Client: The target is an acylphosphatase from Actinomycetes, possibly a single domain of it: MIDVIRRRALVSGVVQGVGFRFSTEGEADRIGVAGFVRNLPDGRVEVEVEGEPHDIEKLLTWLRDGGPSSARVDSVEIDEQDPTGASDFETR

The starting design is an 87-residue minibinder: MDRDLRLIVKGAGSLVDDLEKLKKGEISEADFLGELRAKAAFIKKYKEENPVDVDAVLKKEYIEKEKDPKRKEYYKEILKMVDKLIQ

Backbone model:
Amino acid sequence: MIDVIRRRALVSGVVQGVGFRFSTEGEADRIGVAGFVRNLPDGRVEVEVEGEPHDIEKLLTWLRDGGPSSARVDSVEIDEQDPTGASDFETR
Amino acid sequence: MDRDLRLIVKGAGSLVDDLEKLKKGEISEADFLGELRAKAAFIKKYKEENPVDVDAVLKKEYIEKEKDPKRKEYYKEILKMVDKLIQ
């Protein structure tokens, strides 16, 4: 049985102004997960992802591993979220 | 259309939206340029690896179909910026 889960990742580092959102959208599309990515006023990037647990872990691993080469990821804080029924991945 | 070309087409539309936000002061120049540079680099790599005429595809999607003269002009600005970055 395949479960749908949702996770929120708060990404810290040199992650704004470096094309992080476009790169995350591309990776989410490649993996096949829904959700969104946006810049926060405090300099972090917020990523919410929804989908099959193994696919979610692929995206979260990519974030922890540094995301795009243009960024420097210092930390990733991950929280559980209730699924929303998202069907696509948005850049906000 | 292949996956990478779809991302290029979607990304160009998002850059037009971002240019509008930049002119309104809703995003910073650094945010705009970061996304622009990332998308231009992706386009450059795609053109090096594929015979597809990316410029023709983008003009069809965003100049020929766009009805709003203001947005059409923003797309032309974006195309010039991308061309300058990938040369």

How does it sit?

Consultant: Every structure and binding outcome here comes from computation, not measurement. On the binder's first helix, Arg3 forms a salt bridge with target Asp29 and rests against Arg30, while Leu7 lies on target Gly26 and Asp29. Binder Lys10 pairs with target Glu25 and hydrogen-bonds to the Phe89 backbone. On the second helix, Glu35 pairs with target Arg21 and bonds to the backbone there and at Phe22. Binder Lys39 and Phe42 both lean on that phenylalanine.

Client: The first trial combines S28T, in a binder loop, with D55A, in the third helix. Neither original residue steadily touches the target. Is predicted binding tighter or looser?

Consultant: Neither; it roughly matches the start. The replacements also lack steady contacts, which probably explains it. Neither is kept.

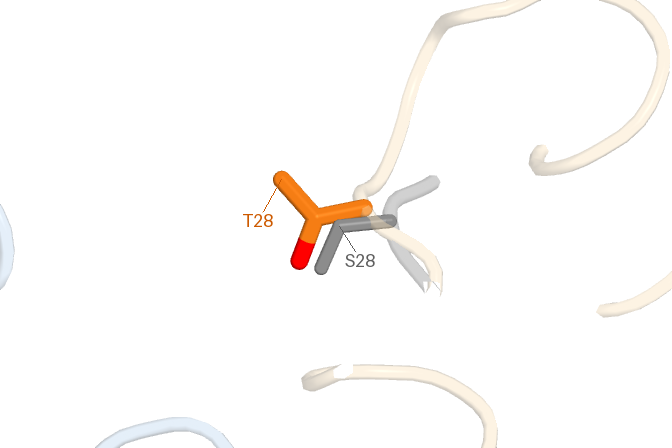
S28T, with no target residue near enough to draw; close-ups show old side chains in gray, new ones in orange and target residues in blue. Throughout, dashed lines are the polar contacts of just the one model drawn; the text counts only contacts that most of the models share.

Client: Next come R6H and F42L. Binder Arg6 has no steady contact, and Phe42 rests on target Phe22. Is predicted binding better?

Consultant: No, worse, and no reliable pose emerges. Losing an aromatic partner for Phe22 may matter, but the mutations cannot be separated. Both are dropped.

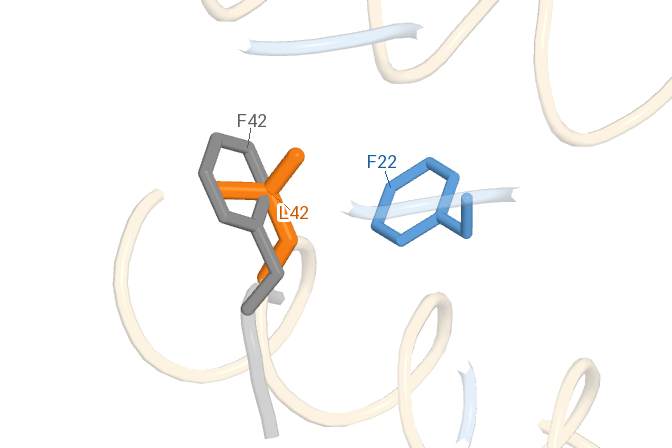
F42L beside target Phe22.

Client: K39R changes the binder lysine lying against target Phe22. Does predicted binding go down?

Consultant: It goes up instead. Arg39 keeps that contact and adds a salt bridge to target Glu25, while binder Arg6 pairs with target Asp29. Arginine's flat, charged tip plausibly suits an aromatic ring with an acid nearby. This becomes the running best.

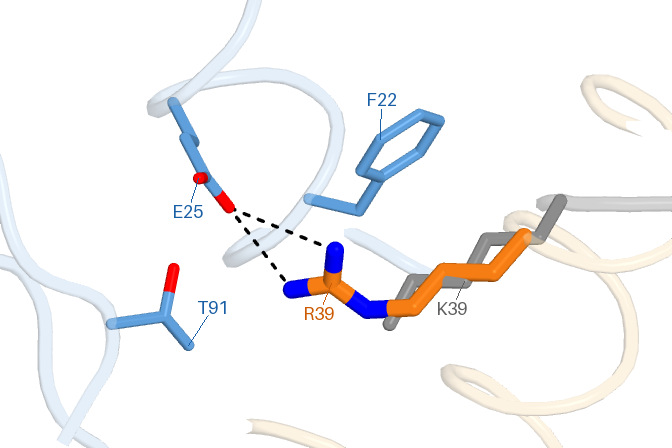
K39R with target Phe22, Glu25 and Thr91.

Client: Now K21R with D31S. Binder Lys21 sits near the like-charged target Arg21 and bonds to the backbone of target Arg92. Binder Asp31 grazes target Gly17, Arg21 and Asn39. Is predicted binding unchanged?

Consultant: No, it falls. The new arginine lacks that backbone bond, and Ser31 no longer reaches target Arg21. Removing an acid near that positive charge could hurt, though neither mutation is isolated. The pair is discarded.

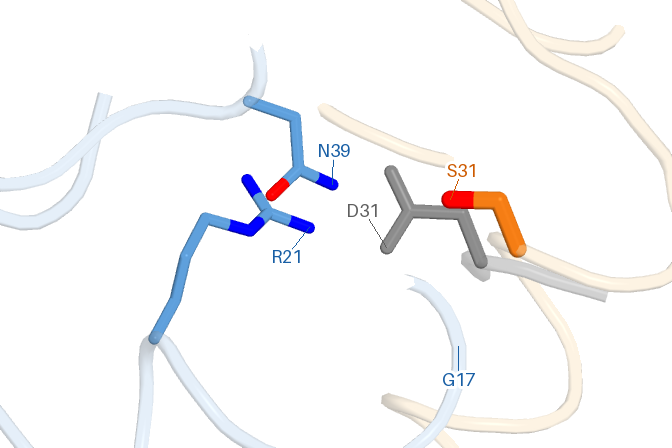
D31S with target Gly17, Arg21 and Asn39.

Client: Binder Ala12, in the first helix, and Ile27, in a loop, have no steady target contacts. With A12M and I27M, do we lose predicted affinity?

Consultant: No, we gain a great deal, and both enter the running best. Met12 has no steady contact and Met27 only brushes target Arg21, so their own contacts hardly explain it. Binder Leu7 now reaches target Phe22, and Glu35 bonds to the backbone of target Gly17, suggesting that the helices seat differently.

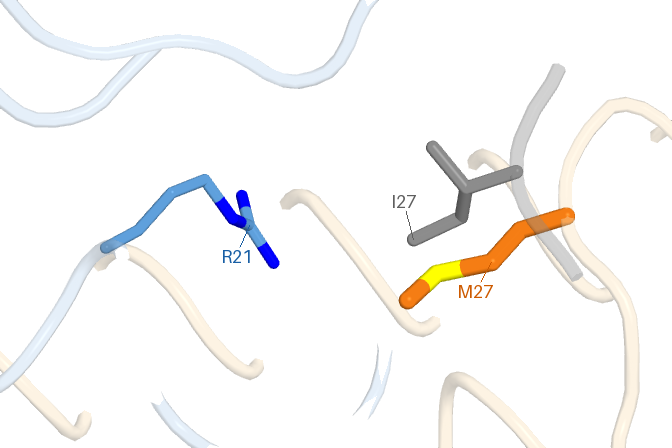
I27M near target Arg21.

Client: G11A adds a methyl group where the binder's first helix just skims target Phe22. Tighter or looser than the running best?

Consultant: Looser, by prediction, so glycine stays. Ala11 does press on Phe22, but binder Glu35 loses its hold on target Gly17. Even a methyl may be enough to displace a close fit.

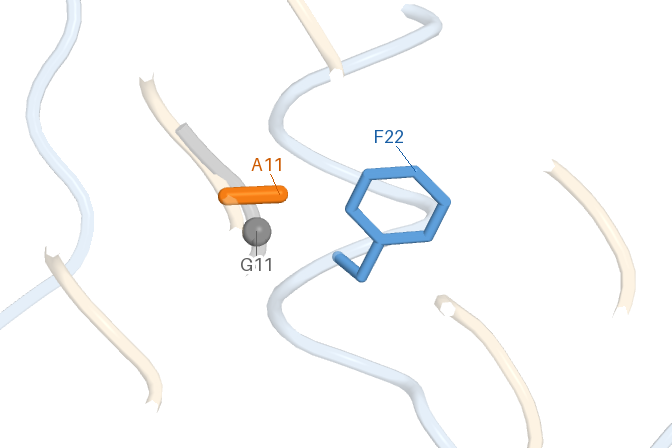
G11A beside target Phe22.

Client: Take E35D with A38L. Binder Glu35 pairs with target Arg21 and bonds to the backbone of the target's Gly17, Val18 and Gly19 loop. Binder Ala38 lightly touches Val18, Gly19 and Phe22. Is modelled binding better?

Consultant: No, much worse, with no dependable pose. Aspartate may be too short for the loop, leucine may crowd it, or both. Neither is kept.

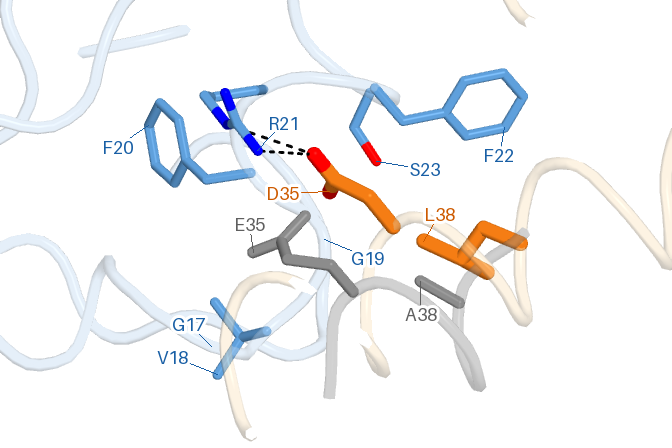
E35D and A38L with target Gly17 through Ser23.

Client: This trial pairs E35D with K21P, changing that loop-binding glutamate and the binder lysine near target Arg21. Does predicted binding go down?

Consultant: Yes, sharply, again without a trustworthy pose, and both are dropped. The shared mutation casts suspicion on aspartate, but proline can disrupt a helix by itself.

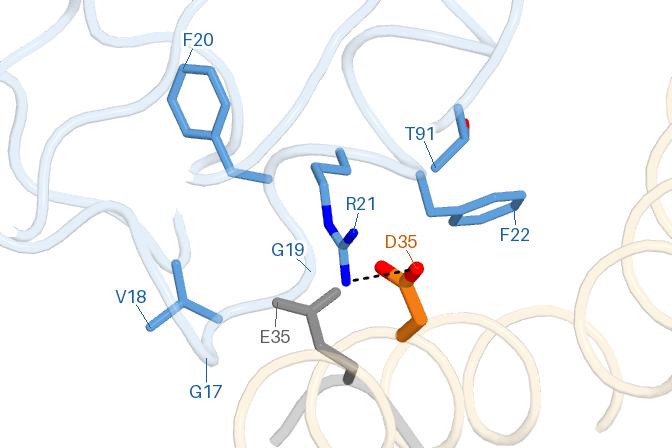
E35D with target Gly17 through Phe22, and Thr91.

Client: F42H replaces the binder ring resting on target Phe22. Does it leave predicted binding unchanged?

Consultant: No, binding drops steeply. His42 still meets Phe22, but binder Leu7 slips off target Phe22 and Gly26. A smaller, more polar ring seems a poor partner for this greasy spot, so phenylalanine stays.

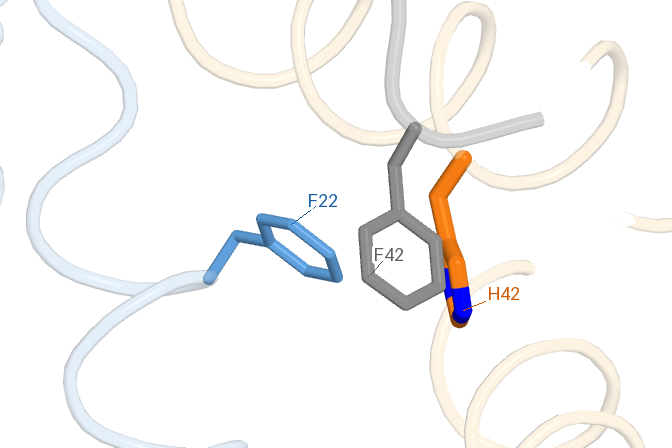
F42H against target Phe22.

Client: In the running best, binder Arg39 lies on target Phe22 near target Arg21, and Pro51, in a loop, has no steady contact. With R39F and P51D, do we lose predicted affinity?

Consultant: Yes, a lot, and both are dropped. Phe39 still meets Phe22 and Asp51 makes no steady contact, but binder Asp31 and Glu35 leave target Gly17. Ring contact alone may not replace arginine, though losing proline could also alter the fold.

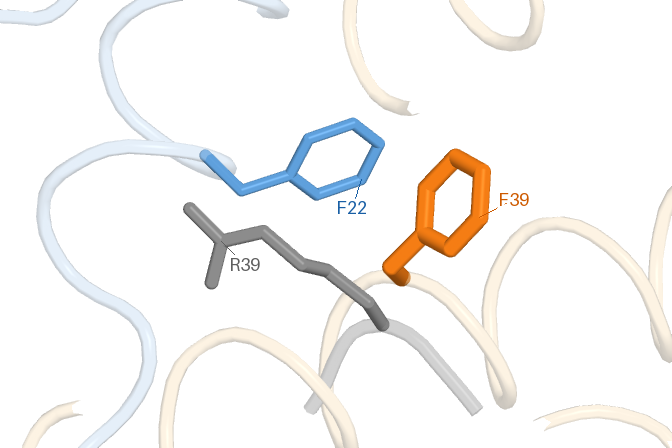
R39F against target Phe22.

Client: Binder Leu7 nestles against target Phe22, Glu25 and Gly26. Is L7F tighter or looser?

Consultant: Far looser in the prediction, so leucine stays. Phe7 touches the same residues, yet binder Arg6 loses target Asp29 and Glu35 loses its bond to target Gly17. The bulkier ring probably shifts the binder.

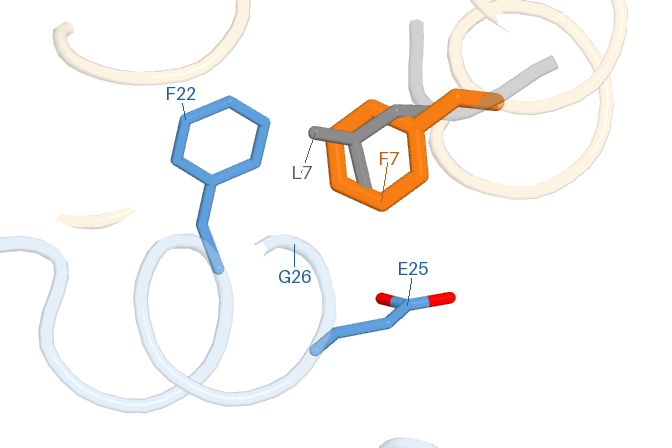
L7F with target Phe22, Glu25 and Gly26.

Client: R3K and R39N change the binder arginines that pair with target Asp29 and lie on target Phe22, respectively. Is predicted binding better?

Consultant: No, far worse. Lys3 loses the salt bridge and merely grazes target Arg30, while Asn39 on the binder still touches Phe22. Arginine's reach and broad tip may matter at either position. Both arginines remain.

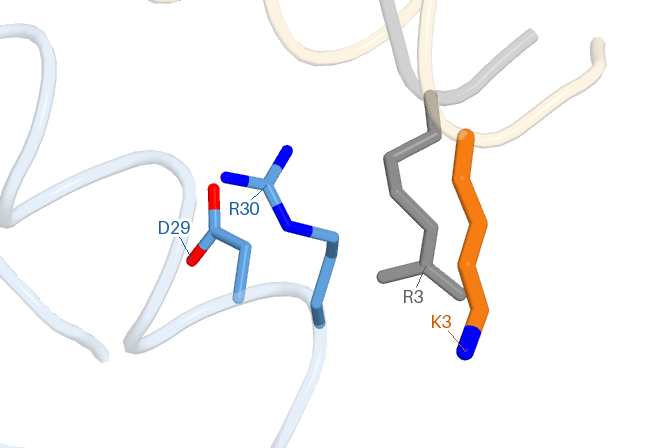
R3K with target Asp29 and Arg30.

Client: D18E lengthens a first-helix acid that pairs with target Arg21. Does predicted binding go down?

Consultant: Yes, greatly, so aspartate stays. The salt bridge survives, but binder Ser14 leaves target Thr91 and Arg6 leaves target Asp29. Accommodating the extra length may move the helix.

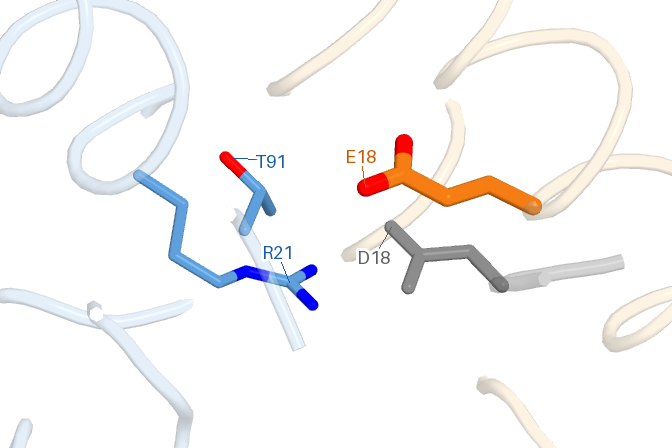
D18E with target Arg21 and Thr91.

Client: Consider L7V and E35L, at the binder leucine on target Phe22, Glu25 and Gly26 and the glutamate holding the target's Gly17 loop. Is predicted binding unchanged?

Consultant: No, it falls heavily, leaving no convincing pose. Leucine's side chain cannot hydrogen-bond or pair with target Arg21, and valine may underfill position 7. Either could be responsible; neither is kept.

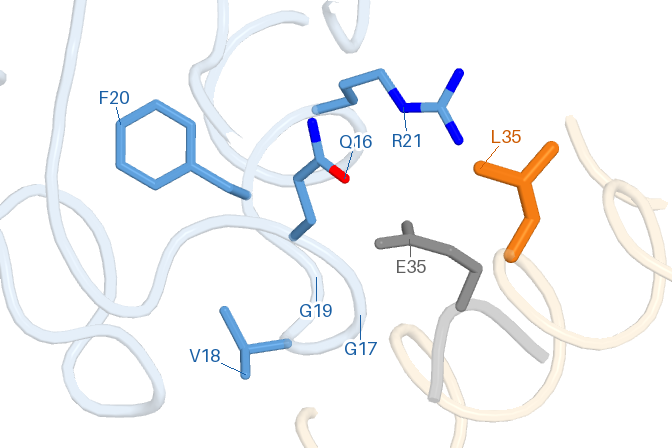
E35L with target Gln16 through Arg21.

Client: Next, K21R with I43V. Binder Lys21 is near target Arg21, and Ile43, in the second helix, has no steady contact. Do we lose predicted affinity?

Consultant: No, we gain it, and both join the running best. The like charges remain close and Val43 makes no steady contact, so the contacts offer no explanation. K21R also appears in an earlier, weaker variant, so it cannot take the credit alone.

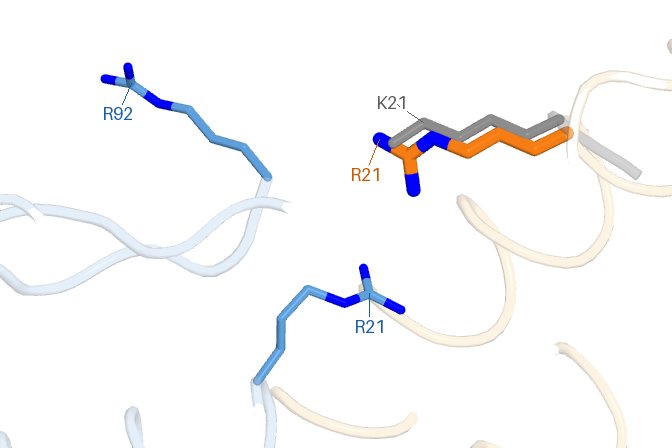
K21R with target Arg21 and Arg92.

Client: R39K restores lysine where binder Arg39 lies on target Phe22. Tighter or looser?

Consultant: Predicted to be much looser, with no reliable pose, so arginine stays. This agrees with the earlier K39R result: positive charge alone seems insufficient, and the flat tip probably matters.

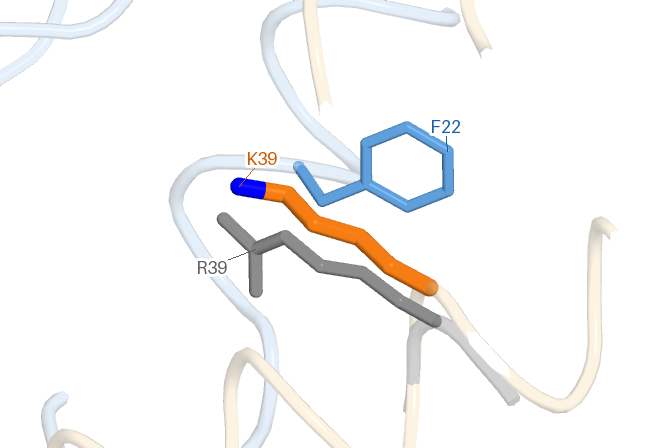
R39K beside target Phe22.

Client: M27R and F42L change the binder methionine brushing target Arg21 and the ring on target Phe22. Is predicted binding better?

Consultant: No, much worse, and both are dropped. Arg27 brings positive charge near target Arg21. Leu42 still touches Phe22, but binder Leu7 loses it, as with F42H. Repulsion and poorer packing may both contribute.

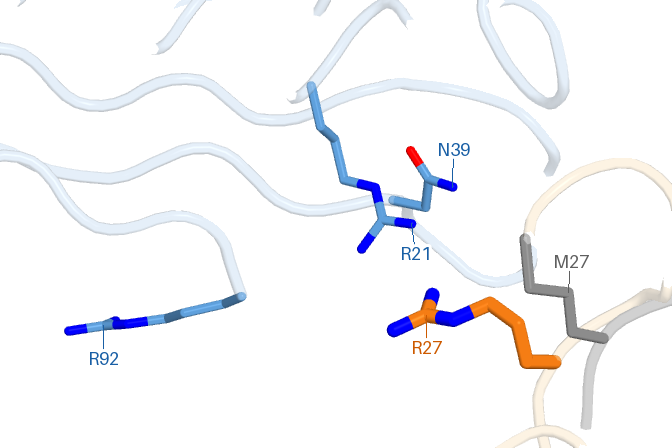
M27R with target Arg21, Asn39 and Arg92.

Client: S14H replaces a first-helix serine tucked against target Thr91. Does predicted binding go down?

Consultant: Yes, steeply, and no pose is dependable. There may be no room for a ring here, so serine stays.

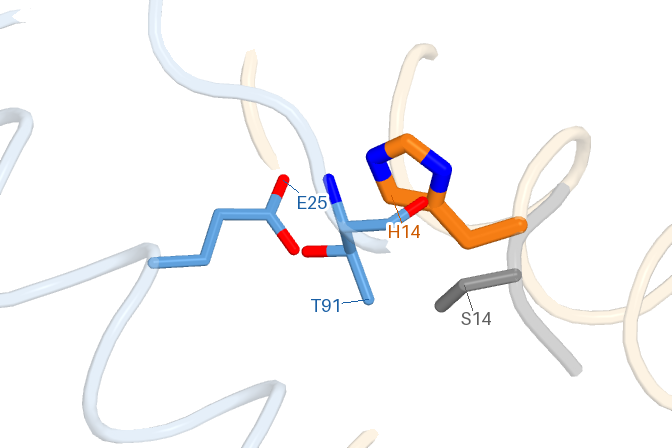
S14H with target Glu25 and Thr91.

Client: Now R3Y and E35W. Binder Arg3 pairs with target Asp29 and touches Arg30; Glu35 holds the target's Gly17 loop and Arg21. Is predicted binding unchanged?

Consultant: No, it drops greatly, with no credible pose. Both mutations trade a salt-bridging charge for a bulky ring, so either could be the cause. Neither is kept.

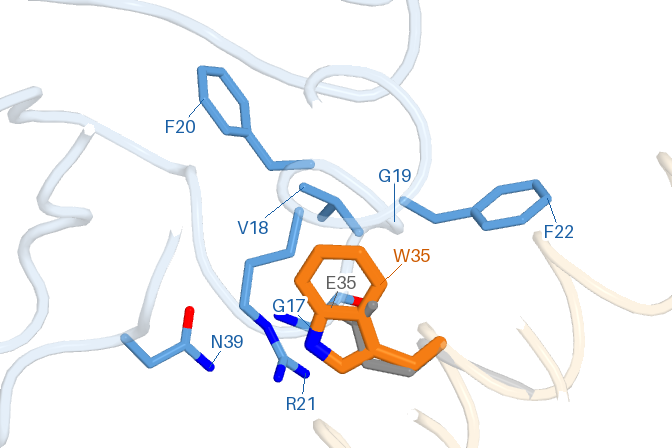
E35W, laid onto the earlier design's pose, with target Gly17 through Phe22, and Asn39.

Client: Which design is best overall?

Consultant: The one carrying A12M, K21R, I27M, K39R and I43V. It has a confidently modelled interface and is predicted to bind far better than the start.

Its sequence is: MDRDLRLIVKGMGSLVDDLERLKKGEMSEADFLGELRARAAFVKKYKEENPVDVDAVLKKEYIEKEKDPKRKEYYKEILKMVDKLIQ

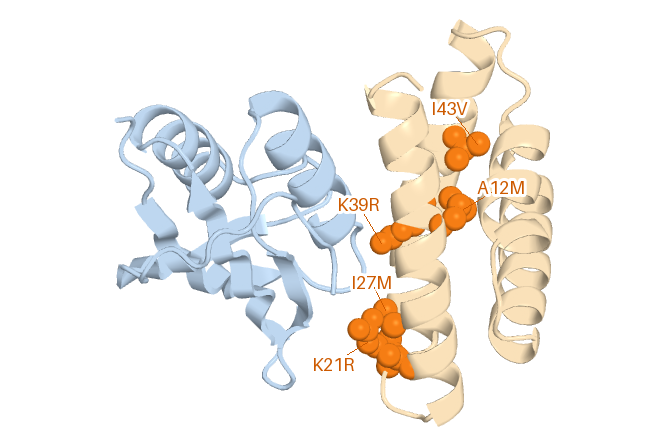
The final complex, with the target pale blue, the binder pale orange and side chains that differ from the start as orange spheres.

Client: What does this target want from a binder?

Consultant: The predictions favor surrounding target Phe22 with binder Leu7, Arg39 and Phe42: a medium aliphatic chain, a flat charged tip and a nonpolar ring. They favor glutamate at binder position 35, reaching the target's Gly17 to Gly19 backbone and Arg21, although its replacements always come with another mutation. Binder Asp18 supplies a short acid for target Arg21, while Arg3 and Lys10 pair with target Asp29 and Glu25.

They also favor keeping Met12 with Met27, and binder Arg21 with Val43, for reasons the contacts leave unclear. They disfavor extra bulk at binder positions 7, 11 and 14, a longer acid at 18, lysine at 39 and histidine at 42. Keeping a contact or a charge is often not enough here; size and shape appear to matter too.